How does a small protein grip a surface that is both oily and charged? The site on this FCD domain-containing protein from Streptoalloteichus hindustanus posed that problem. Its helices and loops mixed hydrophobic side chains, which favor burial, with acids and bases, which are costly to take out of water.

The target sequence was: MARCGTVFGRYLAAVQRFVAQLDQPEDAARLGGMTRAVLGGDGAAMITFLCTARKCLTTHNAPEGLWAWHEKALAIVIDRAVAGSALERLDSETHQRMLRSYRSAGGSPVDL

The starting design, a helical minibinder of 89 residues, was: MSRAERAKRLIRKLVDLRFEADRRGDDNVVDNVDAIIKIAVGGRPEIDSVDLEELKREVRRTVGEEYARILVRYIDELEALIEEARRDE

Predicted complex (target, then binder):
């Protein structure tokens, strides 16, 4: 359960870094807004983020390492959902691990 | 195949379909897939067969015939998983 937050926090930071290197303001704004929602504890936004990020990663030929993180993040979110955990609001431990992981991986501060 | 494995496969299929529909700009398919995903991943109140029939009706009304057939099949798979989960509890 808490591993989901740790994995996703690192994934968010990695996608943010990739997008920051692109000259694509609309992609940055869209993913940034979804990043804020997920970091605010909106668990349902995790799958929406994965789908939106996948489009960006495909369009801009993301490196293999980022694709590996994408697949890992998707798998663990699906595992959490199948285990019967509600995703609409993250539990406190998962949420705090995600915030800590995001920050530790170099994620930029966002208004929450 | 276990219920957990079938659920994982269903969610993966929905995510893949959403990605393809989003690439094509088919907002109706995307919106309907998102509604199905929300039920599947645990934003689930106690849902009944009437709610799922309404979802299938919305799919048929708003989505092209090919995608509608696929989505209706996925909703039927979801219903089966829900029924199995209730029976096991």
């Amino acid at each position: 359960m808490a591993r989901c937050g740790t994995v996703f926090g690192r994934y968010l930071a990695a996608v943010q870094r990739f997008v920051a290197q692109l000259d694509q303001p609309e992609d940055a704004a869209r993913l940034g807004g979804m990043t804020r929602a997920v970091l605010g504890g909106d668990g349902a936004a995790m799958i929406t983020f994965l789908c939106t990020a996948r489009k960006c990663l495909t369009t801009h030929n993301a490196p293999e390492g980022l694709w590996a993180w994408h697949e890992k993040a998707l798998a663990i979110v699906i595992d959490r959902a199948v285990a019967g955990s509600a995703l609409e609001r993250l539990d406190s431990e998962t949420h705090q691990r995600m915030l800590r992981s995001y920050r530790s991986a170099g994620g930029s501060p966002v208004d929450l | 195949m276990s219920r957990a494995e079938r659920a994982k496969r269903l969610i993966r299929k929905l995510v893949d379909l959403r990605f393809e529909a989003d690439r094509r700009g088919d907002d109706n398919v995307v919106d309907n897939v998102d509604a199905i995903i929300k039920i599947a991943v645990g934003g689930r109140p106690e849902i009944d067969s009437v709610d799922l029939e309404e979802l299938k009706r919305e799919v048929r009304r708003t989505v092209g015939e090919e995608y509608a057939r696929i989505l209706v099949r996925y909703i039927d798979e979801l219903e089966a998983l829900i029924e199995e989960a209730r029976r096991d509890e």

All structures here were modelled, and the effects on binding were estimated from them without any experimental test. Each round mutated the parent, the best binder up to that point.

## Round 1: Asp22Leu

Asp22, on the binder's first helix, formed a salt bridge with target Lys55. With leucine in its place, predicted affinity fell. The mutant could not be placed reliably on the target, plausibly because leucine offered the lysine no opposite charge.

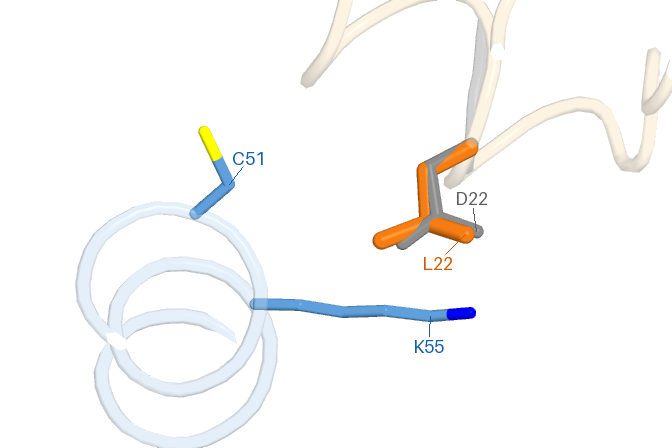
Asp22Leu near target Cys51 and Lys55, with the old side chain gray, the new one orange and target residues blue. These views use one predicted model apiece and draw its polar contacts as dashes; the text goes by what most predictions agree on, which may be fewer bonds.

## Round 2: Arg12Leu

On the same helix, Arg12 paired with target Glu71 and rested against target Leu74. Changing it to leucine weakened the modelled interaction. No dependable arrangement emerged; perhaps leucine was too short to replace what arginine supplied. The starting design remained the parent.

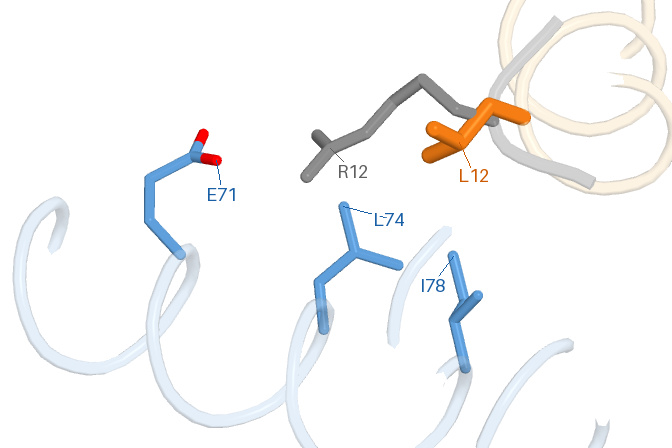
Arg12Leu with target Glu71, Leu74 and Ile78.

## Round 3: Arg12Tyr, Phe19Trp and Asp27Thr

Here Arg12 became tyrosine. Phe19, lying against target Arg54 and Lys55, became tryptophan, and Asp27, on the second helix without a steady target partner, became threonine. Predicted affinity rose, and this design became the parent.

Tyr12 lacked the salt bridge but covered target Leu74 and Ile78. Trp19 kept both old neighbors and reached target Thr58, while Thr27 stayed out of contact. Broader aromatic packing was a likely explanation, though no single mutation could be credited.

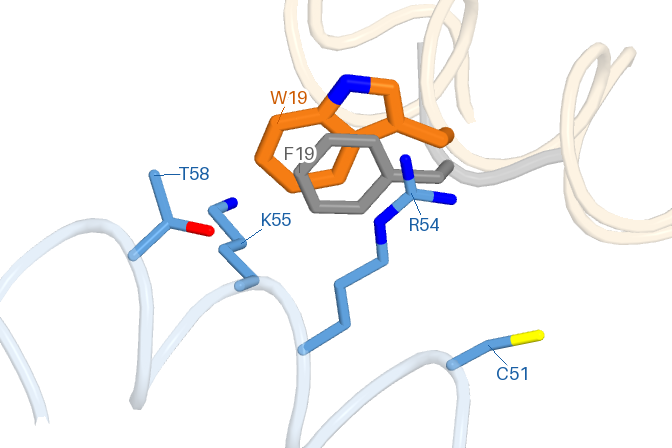
Phe19Trp with target Cys51, Arg54, Lys55 and Thr58.

## Round 4: Lys38Phe

Lys38, on the binder's second helix, only grazed target Ala44 and Glu88. Phenylalanine there was expected to reduce affinity sharply. The complex became uncertain, possibly because a rigid ring suited this partly acidic edge less than a flexible, positive chain did.

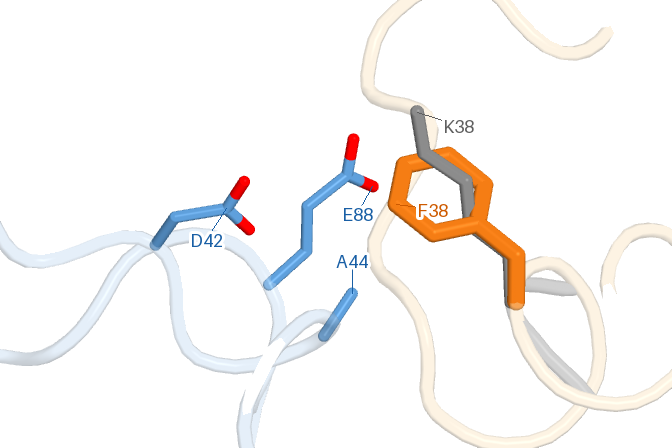
Lys38Phe near target Asp42, Ala44 and Glu88.

## Round 5: Val15Lys, Lys38Thr and Arg44Tyr

Along with Lys38, this round changed Val15, which sat against target Cys51 from the first helix, and Arg44, which formed a salt bridge to target Glu88 from the third. The modelled interaction got much weaker, with no clear binding geometry. Burying lysine at position 15 may have been costly, but the three effects were inseparable.

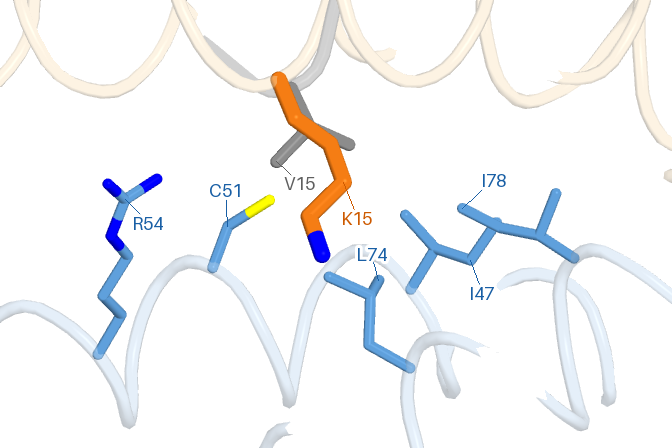
Val15Lys among target Ile47, Cys51, Arg54, Leu74 and Ile78.

## Round 6: Lys8Ser, Asp16Ser and Val41Gln

Binder Lys8 touched target Ile78 and paired with target Asp79, while binder Asp16 paired with target Arg54. On the second helix, Val41 met target Ala81 and Leu87, sharing a backbone hydrogen bond with the latter. Replacing all three made predicted affinity fall steeply and left the placement unresolved. Lost charge pairing and a polar amide in a greasy spot could both have contributed.

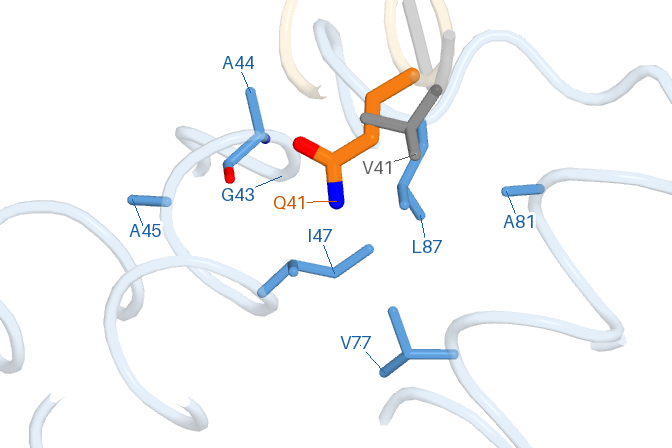
Val41Gln with target Ala44, Ile47, Ala81 and Leu87.

## Round 7: Trp19Glu

The binder's Trp19 lay across target Arg54, Lys55 and Thr58. Would glutamate suit those basic neighbors? Predicted affinity dropped a long way, and no new contacts could be trusted. The likely lesson was that these residues offered their carbon chains as a surface for a ring, which an opposite charge could not cover.

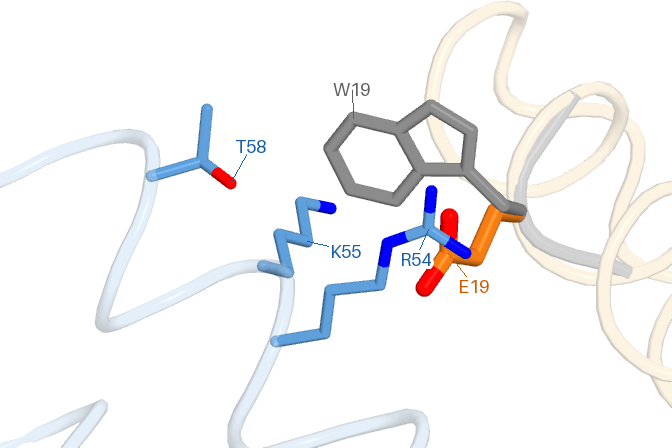
Trp19Glu beside target Arg54, Lys55 and Thr58.

## Round 8: Val15Arg

Binder Val15, the neighbor of target Cys51, was now changed alone, to arginine. The modelled interaction weakened greatly, and the binder found no convincing position. As with lysine, a long, charged side chain probably fitted poorly into largely nonpolar surroundings.

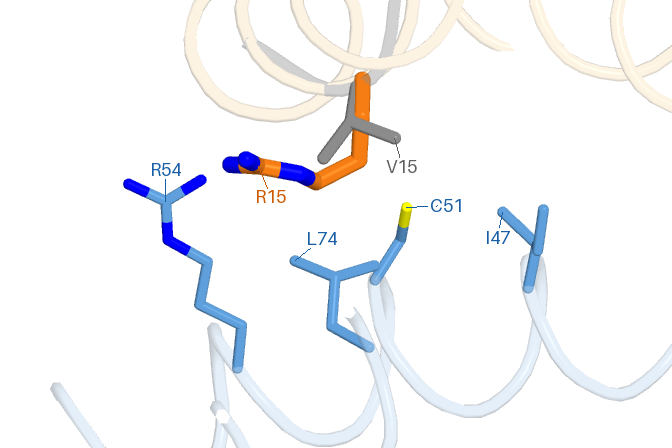
Val15Arg among target Ile47, Cys51, Arg54 and Leu74.

## Round 9: Arg44Gly

Binder Arg44 leaned on target Glu88 and paired with its charge. Cutting it back to glycine was expected to reduce affinity. The resulting geometry was unreliable; the missing side chain may have mattered, or glycine may have loosened the third helix.

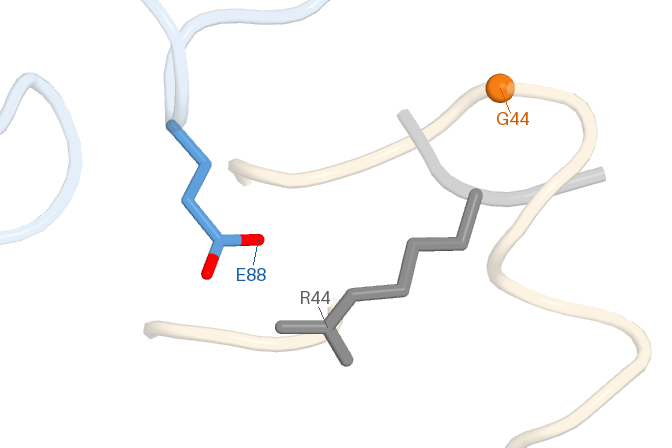
Arg44Gly beside target Glu88.

## Round 10: Glu46Val

Glu46, also on the binder's third helix, had no lasting contact with the target. With valine there, predicted affinity rose greatly, and the mutation joined those of round 3 in the parent.

Val46 merely brushed target Glu88, and binder Arg44 lost its salt bridge to that residue, so the bridge was evidently dispensable here. The contacts did not explain the gain, although removing an acid near Glu88 might have eased repulsion.

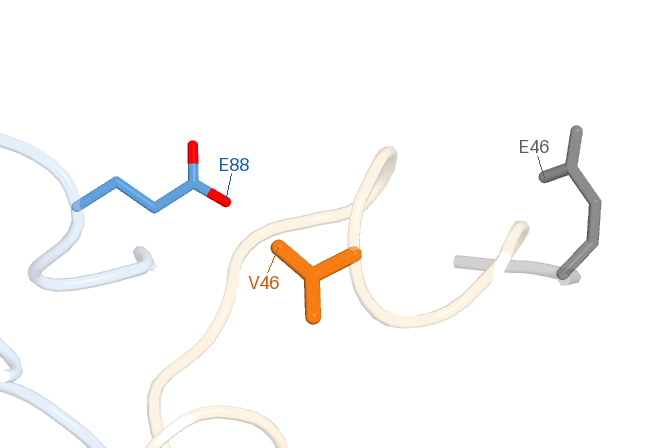
Glu46Val near target Glu88.

## Round 11: Lys8Glu

In this parent, Lys8 lay along target Ile78, Asp79 and Val82, forming a salt bridge with the aspartate. Reversing its charge made the modelled interaction far weaker. No well-defined complex remained, probably because one acid now faced another.

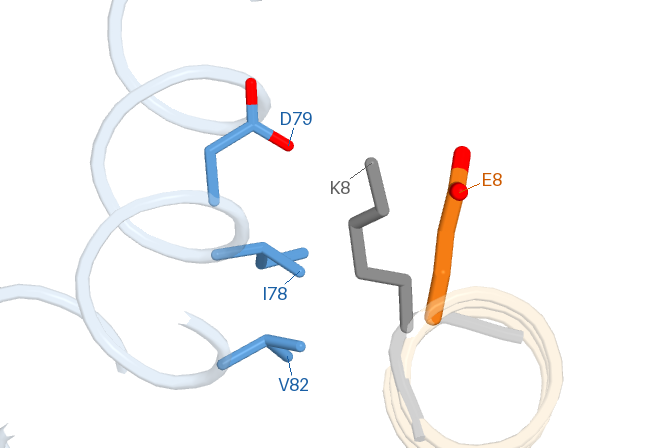
Lys8Glu with target Ile78, Asp79 and Val82.

## Round 12: Asp34Leu

Asp34, on the binder's second helix, made only glancing contact with target Thr48. Leucine brought a large fall in predicted affinity and left the binding mode in doubt. So faint an original contact could not account for the loss.

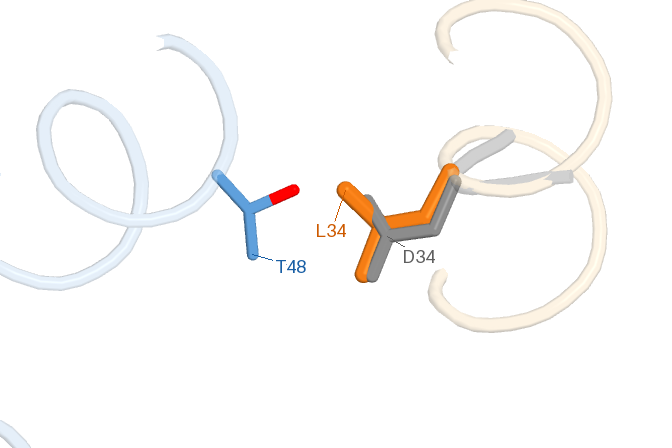
Asp34Leu near target Thr48.

## Round 13: Val15Ile

Isoleucine added just one carbon to binder Val15, next to target Cys51. The mutation was expected to reduce affinity substantially.

Ile15 touched target Ile47 as well as Cys51, but the binder shifted, and its Val41 lost the backbone hydrogen bond to target Leu87. Taken with lysine and arginine, this suggested a space with little room for anything larger than valine.

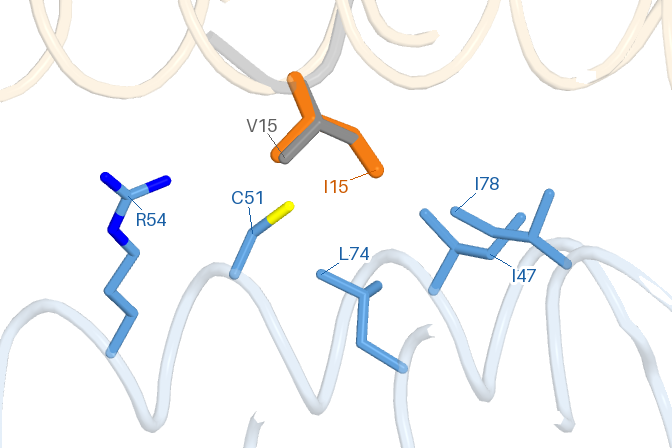
Val15Ile among target Ile47, Cys51, Arg54, Leu74 and Ile78.

## Round 14: Asp22Gly

Binder Asp22, still paired with target Lys55, became glycine. Predicted affinity fell sharply, with no trustworthy fit between the proteins. Both leucine and glycine had now fared worse here, pointing to the lost negative charge, though glycine could also have destabilized the helix.

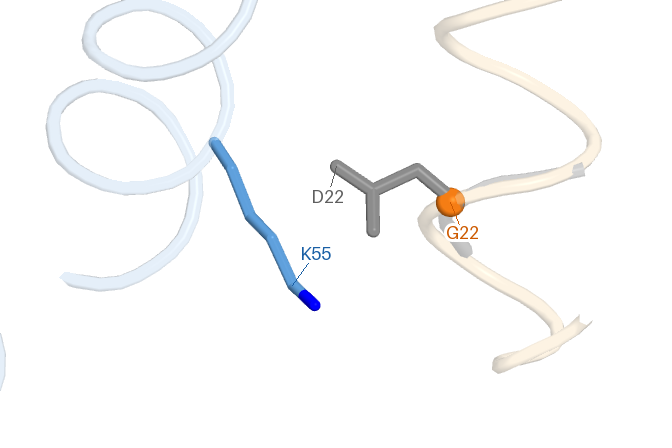
Asp22Gly beside target Lys55.

## Round 15: Gly43Asp

Gly43, in a binder loop, lightly touched target Ala86 and Glu88. With aspartate, the modelled interaction became much weaker and its geometry unclear. The turn may have needed glycine's flexibility, or the new acid may have repelled target Glu88.

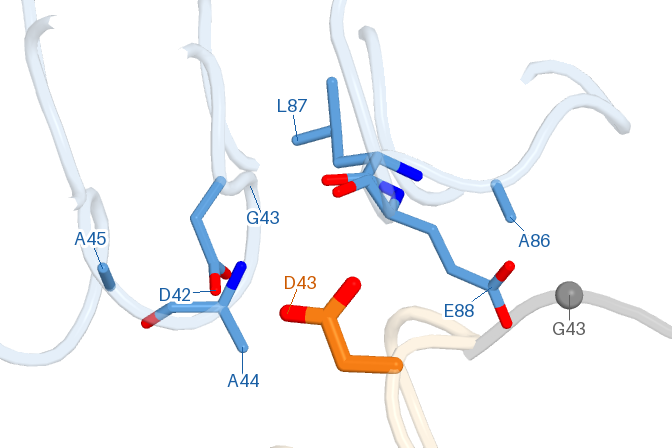
Gly43Asp near target Asp42, Ala44, Ala86, Leu87 and Glu88.

## Round 16: Asn32Phe

Asn32, on the binder's second helix, had no consistent target partner. Phenylalanine was expected to enhance affinity, and it was carried into the parent.

Phe32 made no steady contact either, but things changed elsewhere. Binder Arg3 gained a hydrogen bond to the backbone of target Leu87, and binder Leu81 settled against that leucine. A backbone hydrogen bond formed between binder Gly42 and target Ala86, while the one between binder Val41 and target Leu87 disappeared. The ring may have acted indirectly, by adjusting how the binder's helices sat together.

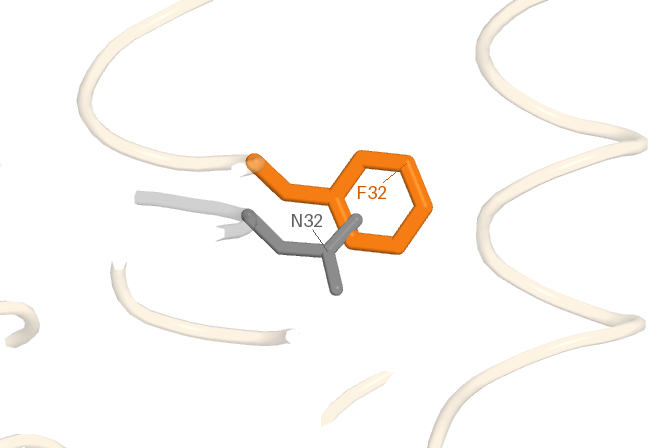
Asn32Phe, with no target residue close enough to be drawn.

## Round 17: Tyr12Glu, Asp16Glu and Arg18Leu

Along the binder's first helix, Tyr12 covered target Leu74 and Ile78, Asp16 now only skimmed target Arg54, and Arg18 rested on target Cys51. Mutating them together sent predicted affinity far down, and the new contacts could not be assigned. Trading a ring for an acid on a hydrophobic patch was one plausible cause, untested on its own.

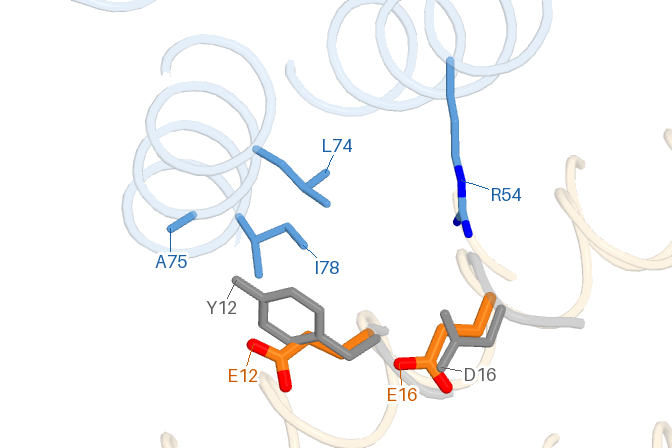
Tyr12Glu and Asp16Glu with target Arg54, Leu74, Ala75 and Ile78.

## Round 18: Ala4Ile, Trp19Glu and Asp34Thr

In the parent, Ala4 sat against target Glu88, Trp19 spanned target Arg54, Lys55 and Thr58, and Asp34 grazed target Thr48. The triple mutant's modelled interaction was far weaker, with no settled arrangement. Trp19Glu had been very damaging alone in an earlier parent and may have sufficed, leaving the other two effects unknown.

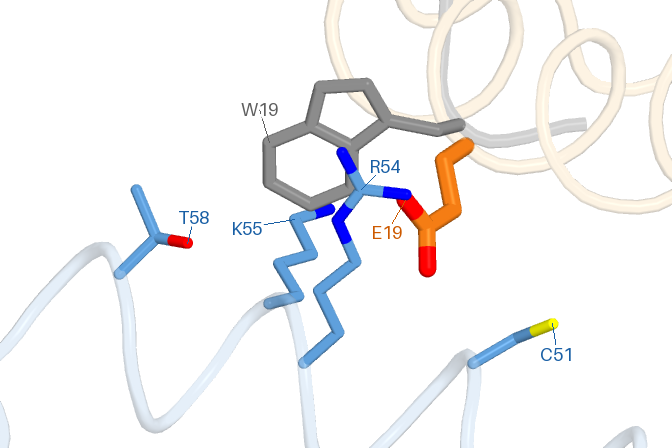
Trp19Glu with target Cys51, Arg54, Lys55 and Thr58.

## What the predictions favored

The best design came from round 16. It carried Arg12Tyr, Phe19Trp, Asp27Thr, Asn32Phe and Glu46Val, and its predicted affinity was far above that of the start, with a confidently modelled interface.

Its sequence was: MSRAERAKRLIYKLVDLRWEADRRGDTNVVDFVDAIIKIAVGGRPVIDSVDLEELKREVRRTVGEEYARILVRYIDELEALIEEARRDE

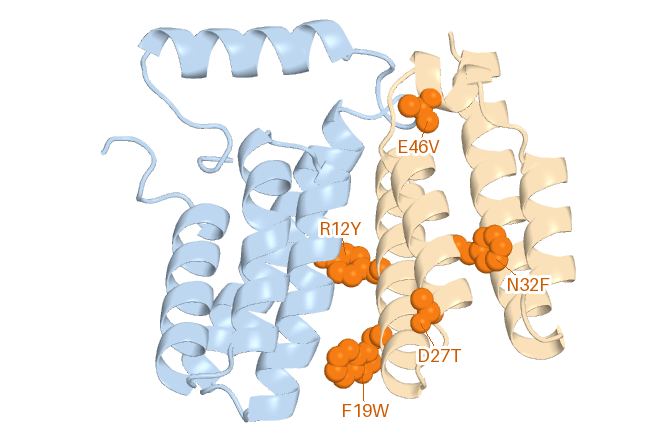
The whole final complex, with the target pale blue, the binder pale orange and side chains that differ from the start as orange spheres.

The binder's first helix carried much of the interface. The predictions favored lysine at position 8 facing target Asp79, aspartate at 22 facing target Lys55, and a compact valine at 15 against target Cys51. Aromatic rings, introduced together, suited position 12 over target Leu74 and Ile78, and position 19 across target Arg54, Lys55 and Thr58.

Nonpolar residues filled out the modelled interface, though these were not tested singly. Binder Ala7, Ile11, Ile37 and Val41 met target Val82, Ile78, Ile47 and Ala81, respectively, and binder Leu81, Ile82 and Ala85 gathered around target Leu87. At the interface's edge and beyond, the predictions preferred Val46 and Phe32 in the binder, along with its original Asp34, Lys38 and Gly43.

The changes to avoid, by these predictions, were extra bulk or charge at position 15, an acid in place of the ring at 19, loss of the complementary charges at 8 and 22, leucine at 12, glycine at 44, an acid at 43, and large hydrophobic side chains at 34 or 38.